The binder covered a largely hydrophobic patch on a DUF4826 domain-containing protein from Pseudoalteromonas luteoviolacea, where short strands and a proline-containing loop lay beside helical segments. The binder was a nanobody (VHH) of 116 residues.

Target sequence: MSNSQQQKSLQSWQREQLHVAQRYLAEKGIITNKVIEKECRILPPALAIWRLEDQKGKGYWAVSGQVPTDAVEVKVANTARDVLRHLSFQWQLKADGIMSSGIKDKTQVDFANLLVNKAHDIYAIYDNDKLWANVAS

Starting binder sequence: QVQLQESGGGLVQAGGSLRLSCVASGRTIYGDSMVWFRQAPGKERKFVAAIALTTTKYAESVKGRFTISRDNAKNTVHLQMNSLKPEDTAVYYCHSLNFVTLGEYWGKGTQVTVSS

Predicted starting complex, target first:
Amino acid sequence: MSNSQQQKSLQSWQREQLHVAQRYLAEKGIITNKVIEKECRILPPALAIWRLEDQKGKGYWAVSGQVPTDAVEVKVANTARDVLRHLSFQWQLKADGIMSSGIKDKTQVDFANLLVNKAHDIYAIYDNDKLWANVAS
Amino acid sequence: QVQLQESGGGLVQAGGSLRLSCVASGRTIYGDSMVWFRQAPGKERKFVAAIALTTTKYAESVKGRFTISRDNAKNTVHLQMNSLKPEDTAVYYCHSLNFVTLGEYWGKGTQVTVSS
Repeated sequence: MSNSQQQKSLQSWQREQLHVAQRYLAEKGIITNKVIEKECRILPPALAIWRLEDQKGKGYWAVSGQVPTDAVEVKVANTARDVLRHLSFQWQLKADGIMSSGIKDKTQVDFANLLVNKAHDIYAIYDNDKLWANVAS
Repeated sequence: QVQLQESGGGLVQAGGSLRLSCVASGRTIYGDSMVWFRQAPGKERKFVAAIALTTTKYAESVKGRFTISRDNAKNTVHLQMNSLKPEDTAVYYCHSLNFVTLGEYWGKGTQVTVSS
């Protein structure tokens, strides 16, 4: 407990990122009231992967941090690791859709580039077997 | 499991530079959140800079003067400190947070003293 200021700083980041994820889902009409902490994965300051449930017990995965905020139903990914693979693919598809459109402004192009860059970042985490081996044990 | 060893501290004149290193052993820190904290005498430890993958964040008091970086081949994190001020005087600690287990590891710290 000698590092309370440092712990508070990290906990503040985690709390803020959880609020970001919950707000994202709330804006889509999904009110989450439970966090499944053992399934969450936290990588300050880059990203957090949240395992959440709504008021009816329906499960969701959400990501937040220095990545696009996004969420999926639990049925599309069995683990936090699989969420990263799924979103990496979805973000690349979304970026391709933006760049293939006939009319796009600089903000859209910048967002598409961000999606590709962040998709590569989360795929690299997904693809790191040594990182995830500690979960299995 | 992870052991962290800081180095590169010392005495430096105001306006000078130092480069801190934190070498990790026990396993790769590629997927870890790596953070530098500092603690001045009689004060709480304060956040300085963090890196995870290629993403960085800095405390406002060091933004523009300090740069955190990682050398994955050497399993090492660096803190380049430029334009040092007496207010930067502190023990600097390296900290790792494991992405999966959320285990925390701390180095023993390295003293940085900035004289006027």

Residues were numbered sequentially along each chain, without an antibody numbering scheme. All structures, and the direction of every change in binding, came from computation and were not checked by measurement.

In the starting model, the target's Leu43, Pro44 and Pro45 lay at the center of the interface, met by Ser33 of the binder's CDR1 and by several CDR2 and CDR3 residues. CDR2 also reached the target's Ala46, Gln66 and Ile125, while CDR3 covered Arg41, Ile42, Leu131, Trp132 and Val135. The binder's framework residues Arg45 and Trp106 touched the target's Gln6. Each candidate carried one mutation and was compared with the best design so far, initially the starting sequence.

The first candidate, A52I in CDR2, was predicted to hurt binding severely. The binder's Ala52 had rested against the target's Leu43, and with isoleucine there the complex could not be modelled reliably. Although isoleucine is chemically suited to a leucine partner, it branches next to the backbone, and that bulk may have been hard to accommodate.

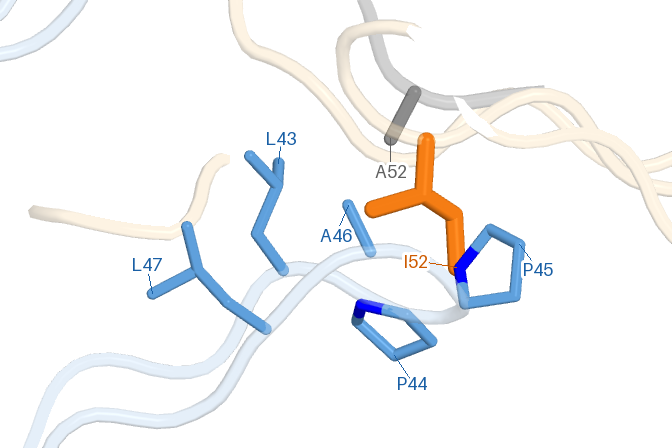
A52I laid onto the earlier design's pose near target Leu43, Pro44 and Pro45, with the old side chain in gray, the new one in orange and target residues in blue. Only one of the repeated predictions is pictured each time, with dashes for its possible hydrogen bonds; the text follows the consensus of the predictions, so the two can differ.

When A52W was made instead, predicted binding stayed about level. The tryptophan lay against the target's Ala46 and Leu47 rather than Leu43, and the binder shifted. Its Leu53 and Thr54 gained contact with the target's Asp121, the latter through a hydrogen bond, while Ser33, Leu53 and Thr55 lost packing on Pro44, Leu43 and Ala46, respectively. Gains and losses apparently balanced, so size alone did not explain the isoleucine result. Ala52 was retained.

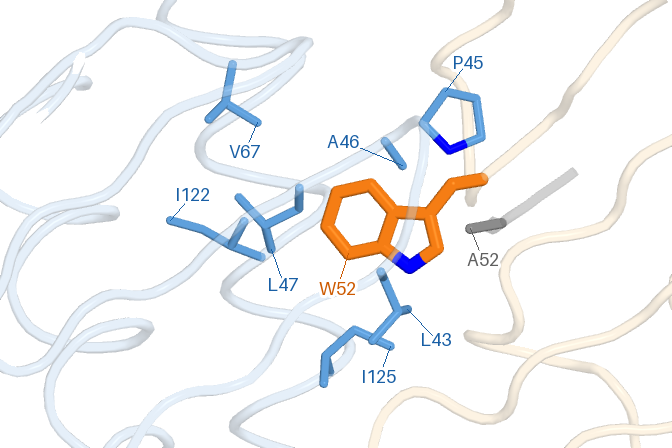
A52W, shown with target residues including Leu43, Ala46 and Leu47.

Carrying S33E, the binder was predicted to be greatly impaired relative to the best design so far. Ser33 in CDR1 had packed against the target's Pro44 and hydrogen-bonded to its backbone. The glutamate candidate had no dependable docked arrangement. A longer, negatively charged side chain was probably a poor match for this nonpolar surface, and it could not donate a hydrogen bond as the serine hydroxyl could.

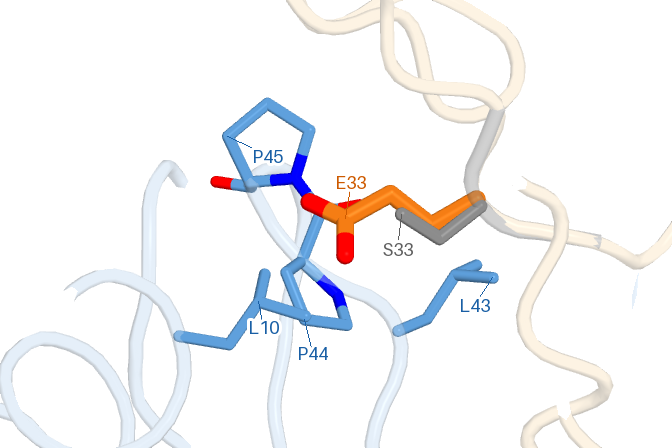
S33E laid onto the earlier design's pose beside target Leu43, Pro44 and Pro45.

In the presence of S33G, modelled binding appeared diminished. Glycine only grazed the target's Leu43 and Pro44, and the hydrogen bond to the Pro44 backbone was gone. Since glycine could not have crowded the site, the result suggested that the serine made a contribution of its own. Ser33 stayed in place.

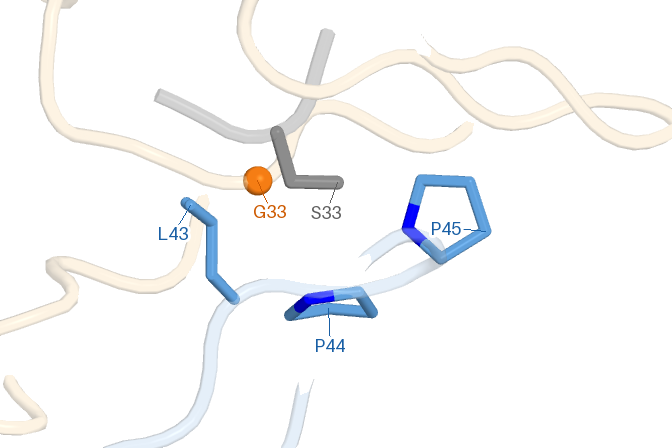
S33G, shown with target Leu43, Pro44 and Pro45.

The CDR3 mutation N98S produced tighter predicted binding. The binder's Asn98 had made only marginal contact with the target's Ile42, and the serine made no consistent contact with the target, so direct interactions did not explain the gain. The smaller residue may have helped the loop present its neighbors, Leu97 and Phe99. N98S was carried forward, and this candidate became the best design so far.

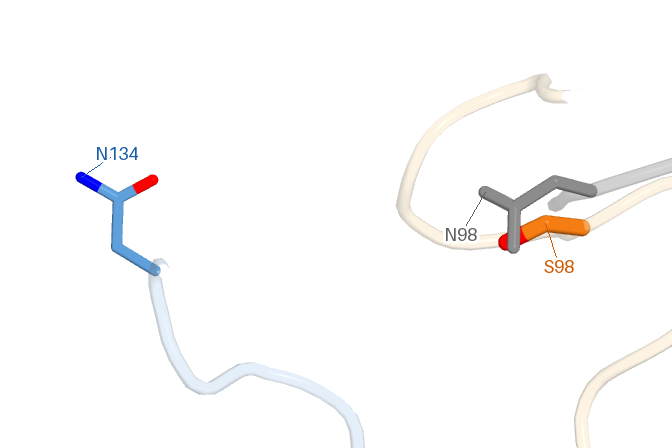
N98S, shown with target Asn134.

The V100L candidate was predicted to be less able to bind the target. In the N98S design, Val100 of CDR3 packed against the target's Leu131 and Trp132, and its backbone formed a hydrogen bond with Arg41. Leucine touched Arg41 and Trp132 but lost both that bond and the Leu131 contact. The larger side chain seemed to fit less well despite being hydrophobic, and valine was kept.

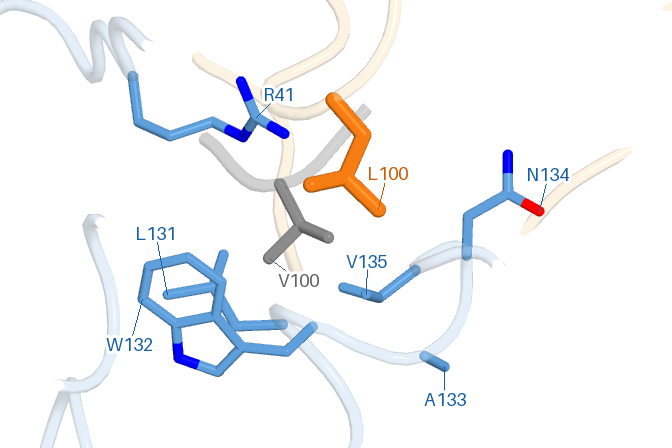
V100L, shown with target residues including Arg41, Leu131 and Trp132.

T55G, in CDR2, seemed from the prediction to harm binding considerably. The binder's Thr55 had nestled against the target's Pro45, Ala46 and Gln66, whereas the glycine candidate could not be placed on the target with confidence. Removing the side chain would have taken away that packing and may also have made the loop more flexible. The mutation was not adopted.

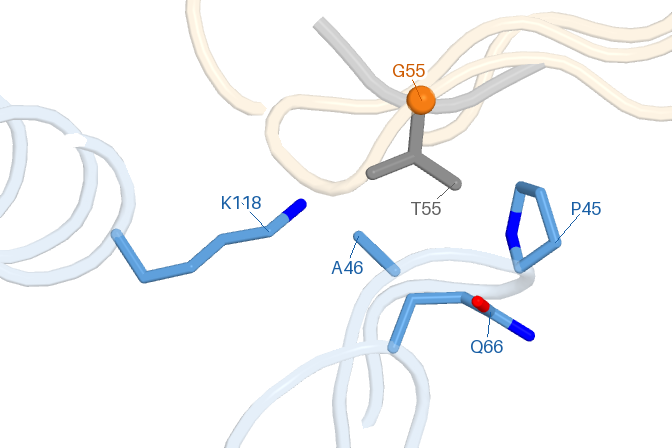
T55G laid onto the earlier design's pose near target Pro45, Ala46, Gln66 and Lys118.

When S33I was introduced, predicted binding fell sharply. In the best design so far, the binder's Ser33 touched both Leu43 and Pro44 of the target and retained its hydrogen bond to the Pro44 backbone. No credible bound arrangement emerged with isoleucine. Because this residue was uncharged, the charge of glutamate was unlikely to be the whole problem at this position; added bulk and loss of the hydroxyl were common to both.

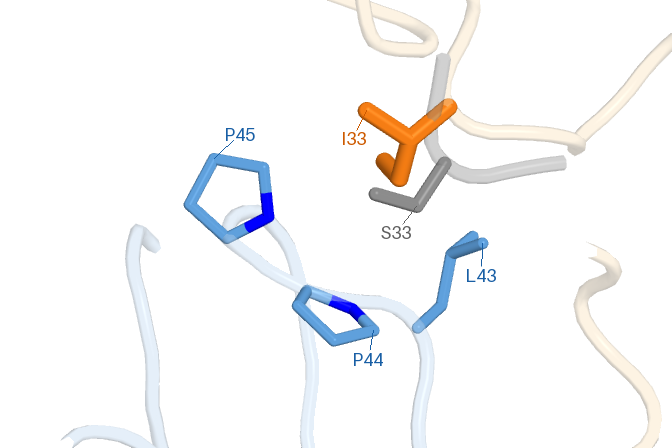
S33I, shown with target Leu43, Pro44 and Pro45.

With S33L, the binder was computed to be much weaker than the best design so far. The model again gave no reliable complex to replace the one in which serine met the target's Leu43 and Pro44. Leucine branches one carbon farther from the backbone than isoleucine, but that difference did not help. The site appeared to call for a small hydrogen-bond donor, even amid nonpolar neighbors, and Ser33 was retained.

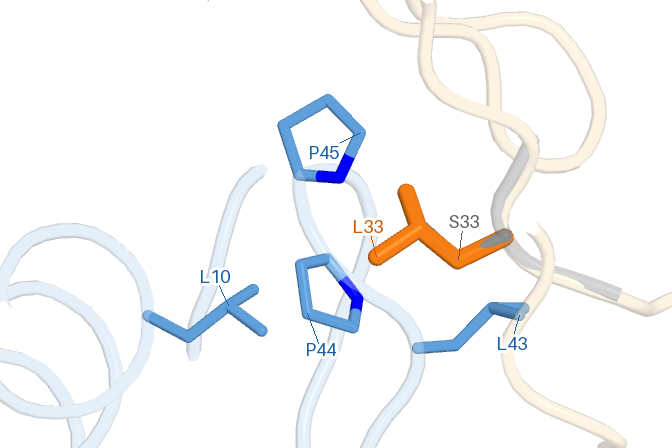
S33L laid onto the earlier design's pose beside target Leu43, Pro44 and Pro45.

In the presence of K57S, predicted binding appeared enhanced. The binder's Lys57, in CDR2, had packed against the target's Pro45, and serine did the same, so the contacts offered no clear reason for the change. A short, neutral side chain may have kept that contact without the cost of confining a long, charged one. K57S was carried forward, and the best design so far now held N98S/K57S.

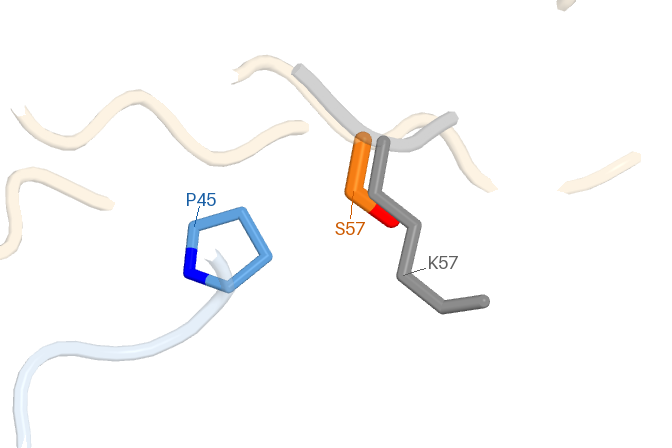
K57S, shown with target Pro45.

What F99Y produced was weaker computed binding. By this stage, Phe99 of CDR3 occupied a mostly hydrophobic pocket formed by the target's Arg41, Ile42, Leu43, Leu47, Ile49, Leu84, Ile125 and Trp132, with a backbone hydrogen bond to Arg41. Tyrosine kept that bond and added one to the backbone of the target's Ala80, but it no longer touched Ile42, Leu47 or Ile125.

Elsewhere, the binder's Thr28 gained contact with the target's Leu131, while Leu97 lost its packing on Pro44 and Val100 lost its backbone bond to Arg41. Accommodating the hydroxyl apparently repositioned the ring and the loop, at a cost that the new hydrogen bond did not repay. Phenylalanine was kept.

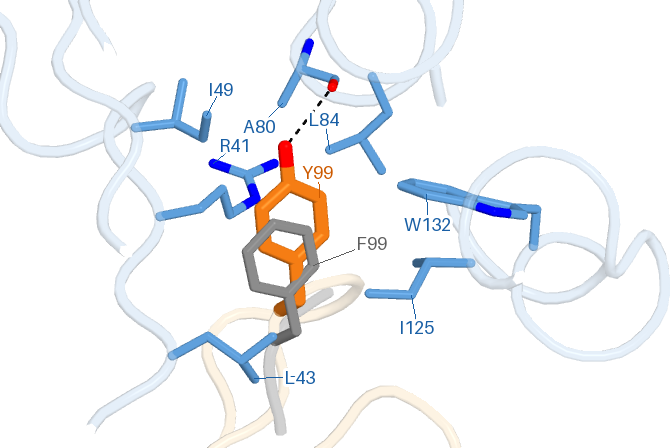
F99Y, shown with target Arg41, Leu43, Ile49, Ala80, Leu84, Ile125 and Trp132.

A52I, tested again on the N98S/K57S background, was predicted to leave the binder far less able to bind. Ala52 still lay against the target's Leu43, and isoleucine once more left the binding geometry unresolved. The two serine mutations therefore did not appear to have made room for a side chain of this shape, and alanine remained.

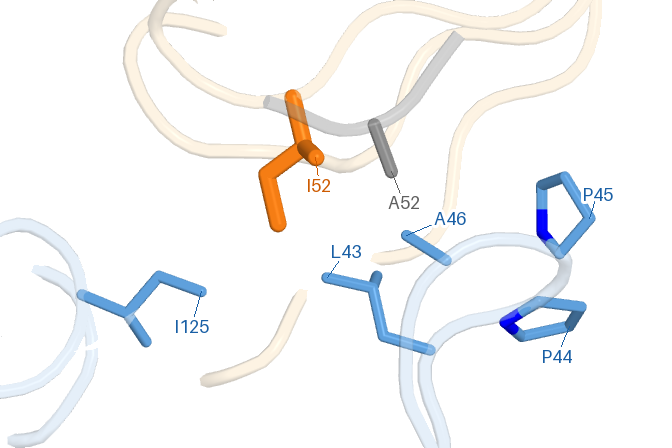
A52I, shown with target residues including Leu43, Pro44, Pro45 and Ile125.

In the calculations, S57F seemed to hurt binding. Phenylalanine packed against the target's Pro45, as serine and lysine had, so the contacts again did not account for the difference. Aromatic rings often stack well on proline, but this one found no additional partner. Taken together, the residues tried at binder position 57 suggested a preference for a small side chain, and serine was kept.

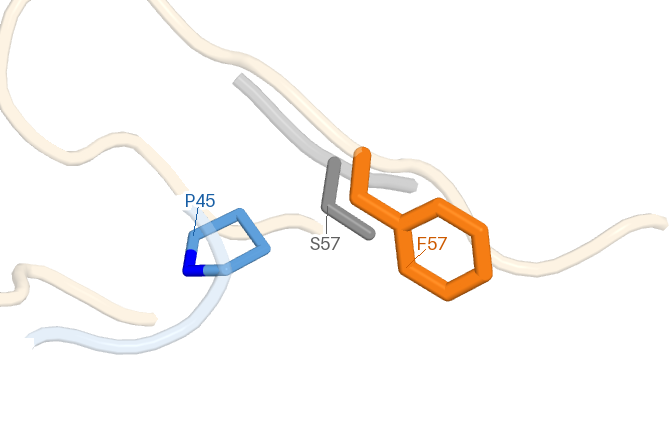
S57F, shown with target Pro45.

When V100I was made, modelled binding dropped steeply. Isoleucine preserved the packing on the target's Leu131 and Trp132 but lost the backbone hydrogen bond to Arg41. The binder's Phe99 also lost contact with the target's Leu47, and in CDR2, Leu53 parted from Asp121 and Thr55 lost a hydrogen bond to Lys118. One extra methylene group thus seemed to disturb distant parts of the interface. Both larger residues tried here had given up the Arg41 bond, and Val100 was retained.

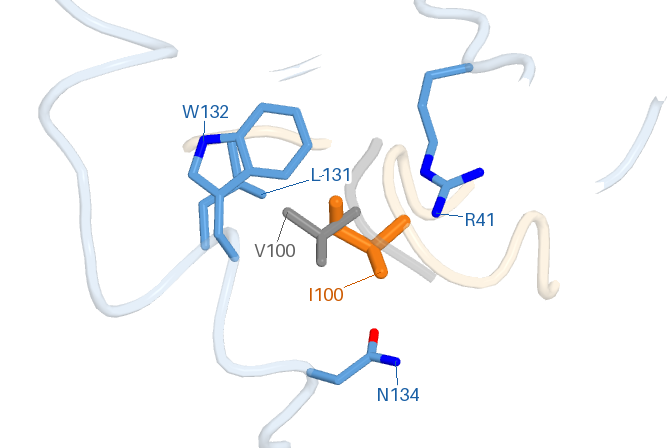
V100I, shown with target Arg41, Leu131, Trp132 and Asn134.

Carrying L97P, the binder was expected to be severely impaired in binding. Leu97 of CDR3 had covered the target's Ile42 and Pro44, and the proline candidate yielded no trustworthy model of the complex. Proline has a shorter reach, lacks a backbone amide hydrogen and restricts the chain, so it may have both removed packing and distorted the loop leading to Phe99. Leucine stayed.

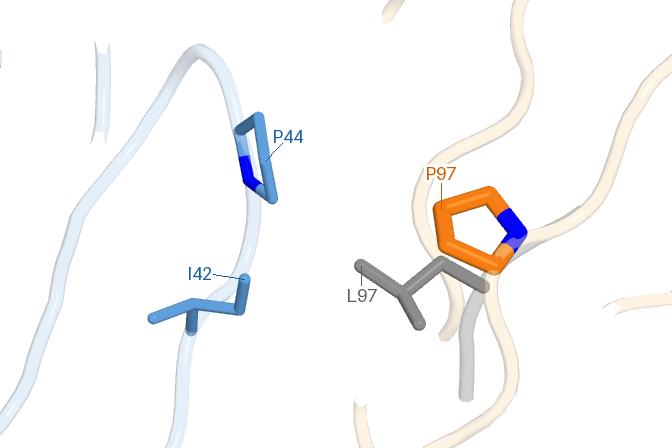
L97P laid onto the earlier design's pose beside target Ile42 and Pro44.

With S33P present, predicted binding appeared greatly diminished. The binder's Ser33 had maintained its packing on the target's Leu43 and Pro44 and its hydrogen bond to the Pro44 backbone, while the proline candidate could not be docked convincingly. Although compact, proline could not donate that bond and may have strained the binder's backbone. Like every other replacement tried here it lacked the hydroxyl, and it was not carried forward.

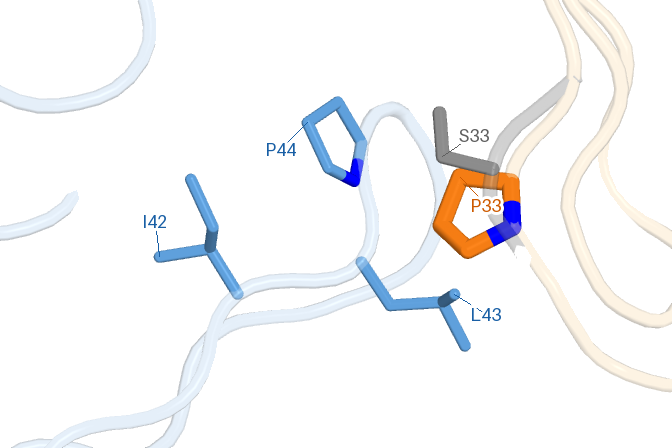
S33P laid onto the earlier design's pose beside target Ile42, Leu43 and Pro44.

The CDR2 mutation T54V produced much weaker predicted binding. The binder's Thr54 had hydrogen-bonded to the target's Asp121, whereas valine made no lasting contact with the target. The binder's Leu53 also lost contact with Asp121, Tyr30 with Ala124, and Ser33 with Leu43. Valine has nearly the shape of threonine, with a methyl group in place of the hydroxyl, so the result pointed to that hydrogen bond as an anchor for this side of the interface. Threonine was retained.

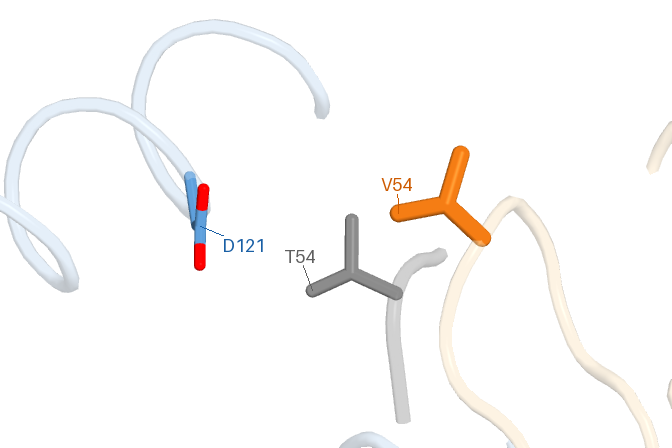
T54V, shown with target Asp121.

The best design overall carried N98S/K57S and was predicted to bind far better than the starting nanobody, although its modelled interface was only moderately certain.

Final binder sequence: QVQLQESGGGLVQAGGSLRLSCVASGRTIYGDSMVWFRQAPGKERKFVAAIALTTTSYAESVKGRFTISRDNAKNTVHLQMNSLKPEDTAVYYCHSLSFVTLGEYWGKGTQVTVSS

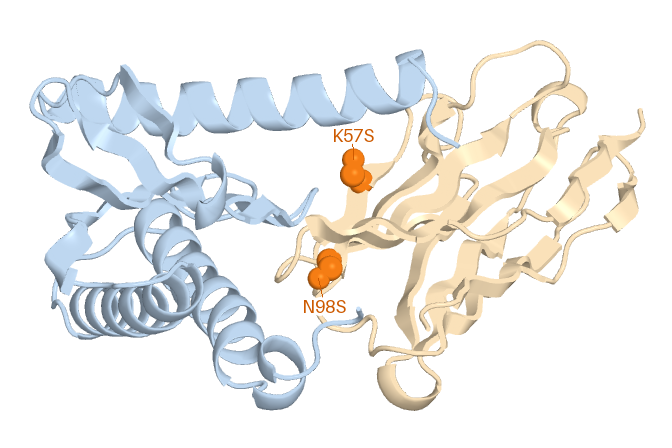
The whole final complex, with the target in pale blue, the binder in pale orange and the side chains that differ from the start as orange spheres.

The predictions favored a binder that filled the target's hydrophobic pocket around Leu43, Leu47, Ile49, Leu84, Ile125 and Trp132 with phenylalanine at position 99. Flanking it, Leu97 covered the target's Ile42 and Pro44, and Val100 met Leu131 and Trp132, while the backbone at positions 99 and 100 hydrogen-bonded to Arg41. Small hydroxyl-bearing residues were favored at the other key binder positions: Ser33 for the backbone of the target's Pro44, Thr54 for Asp121, and Thr55 for Lys118 and the surface around Pro45. Serine was preferred at positions 57 and 98, for reasons the contacts left open, and alanine sufficed at 52, where tryptophan was tolerated with a shifted pose.

The predictions disfavored every tested replacement of the binder's Ser33, loss of the hydroxyl at 54 or the side chain at 55, isoleucine at 52, the longer lysine or phenylalanine at 57, proline at 97, tyrosine at 99 and larger aliphatic residues at 100. On this largely nonpolar surface, they favored close fit and well-placed hydrogen bonds over added hydrophobic bulk.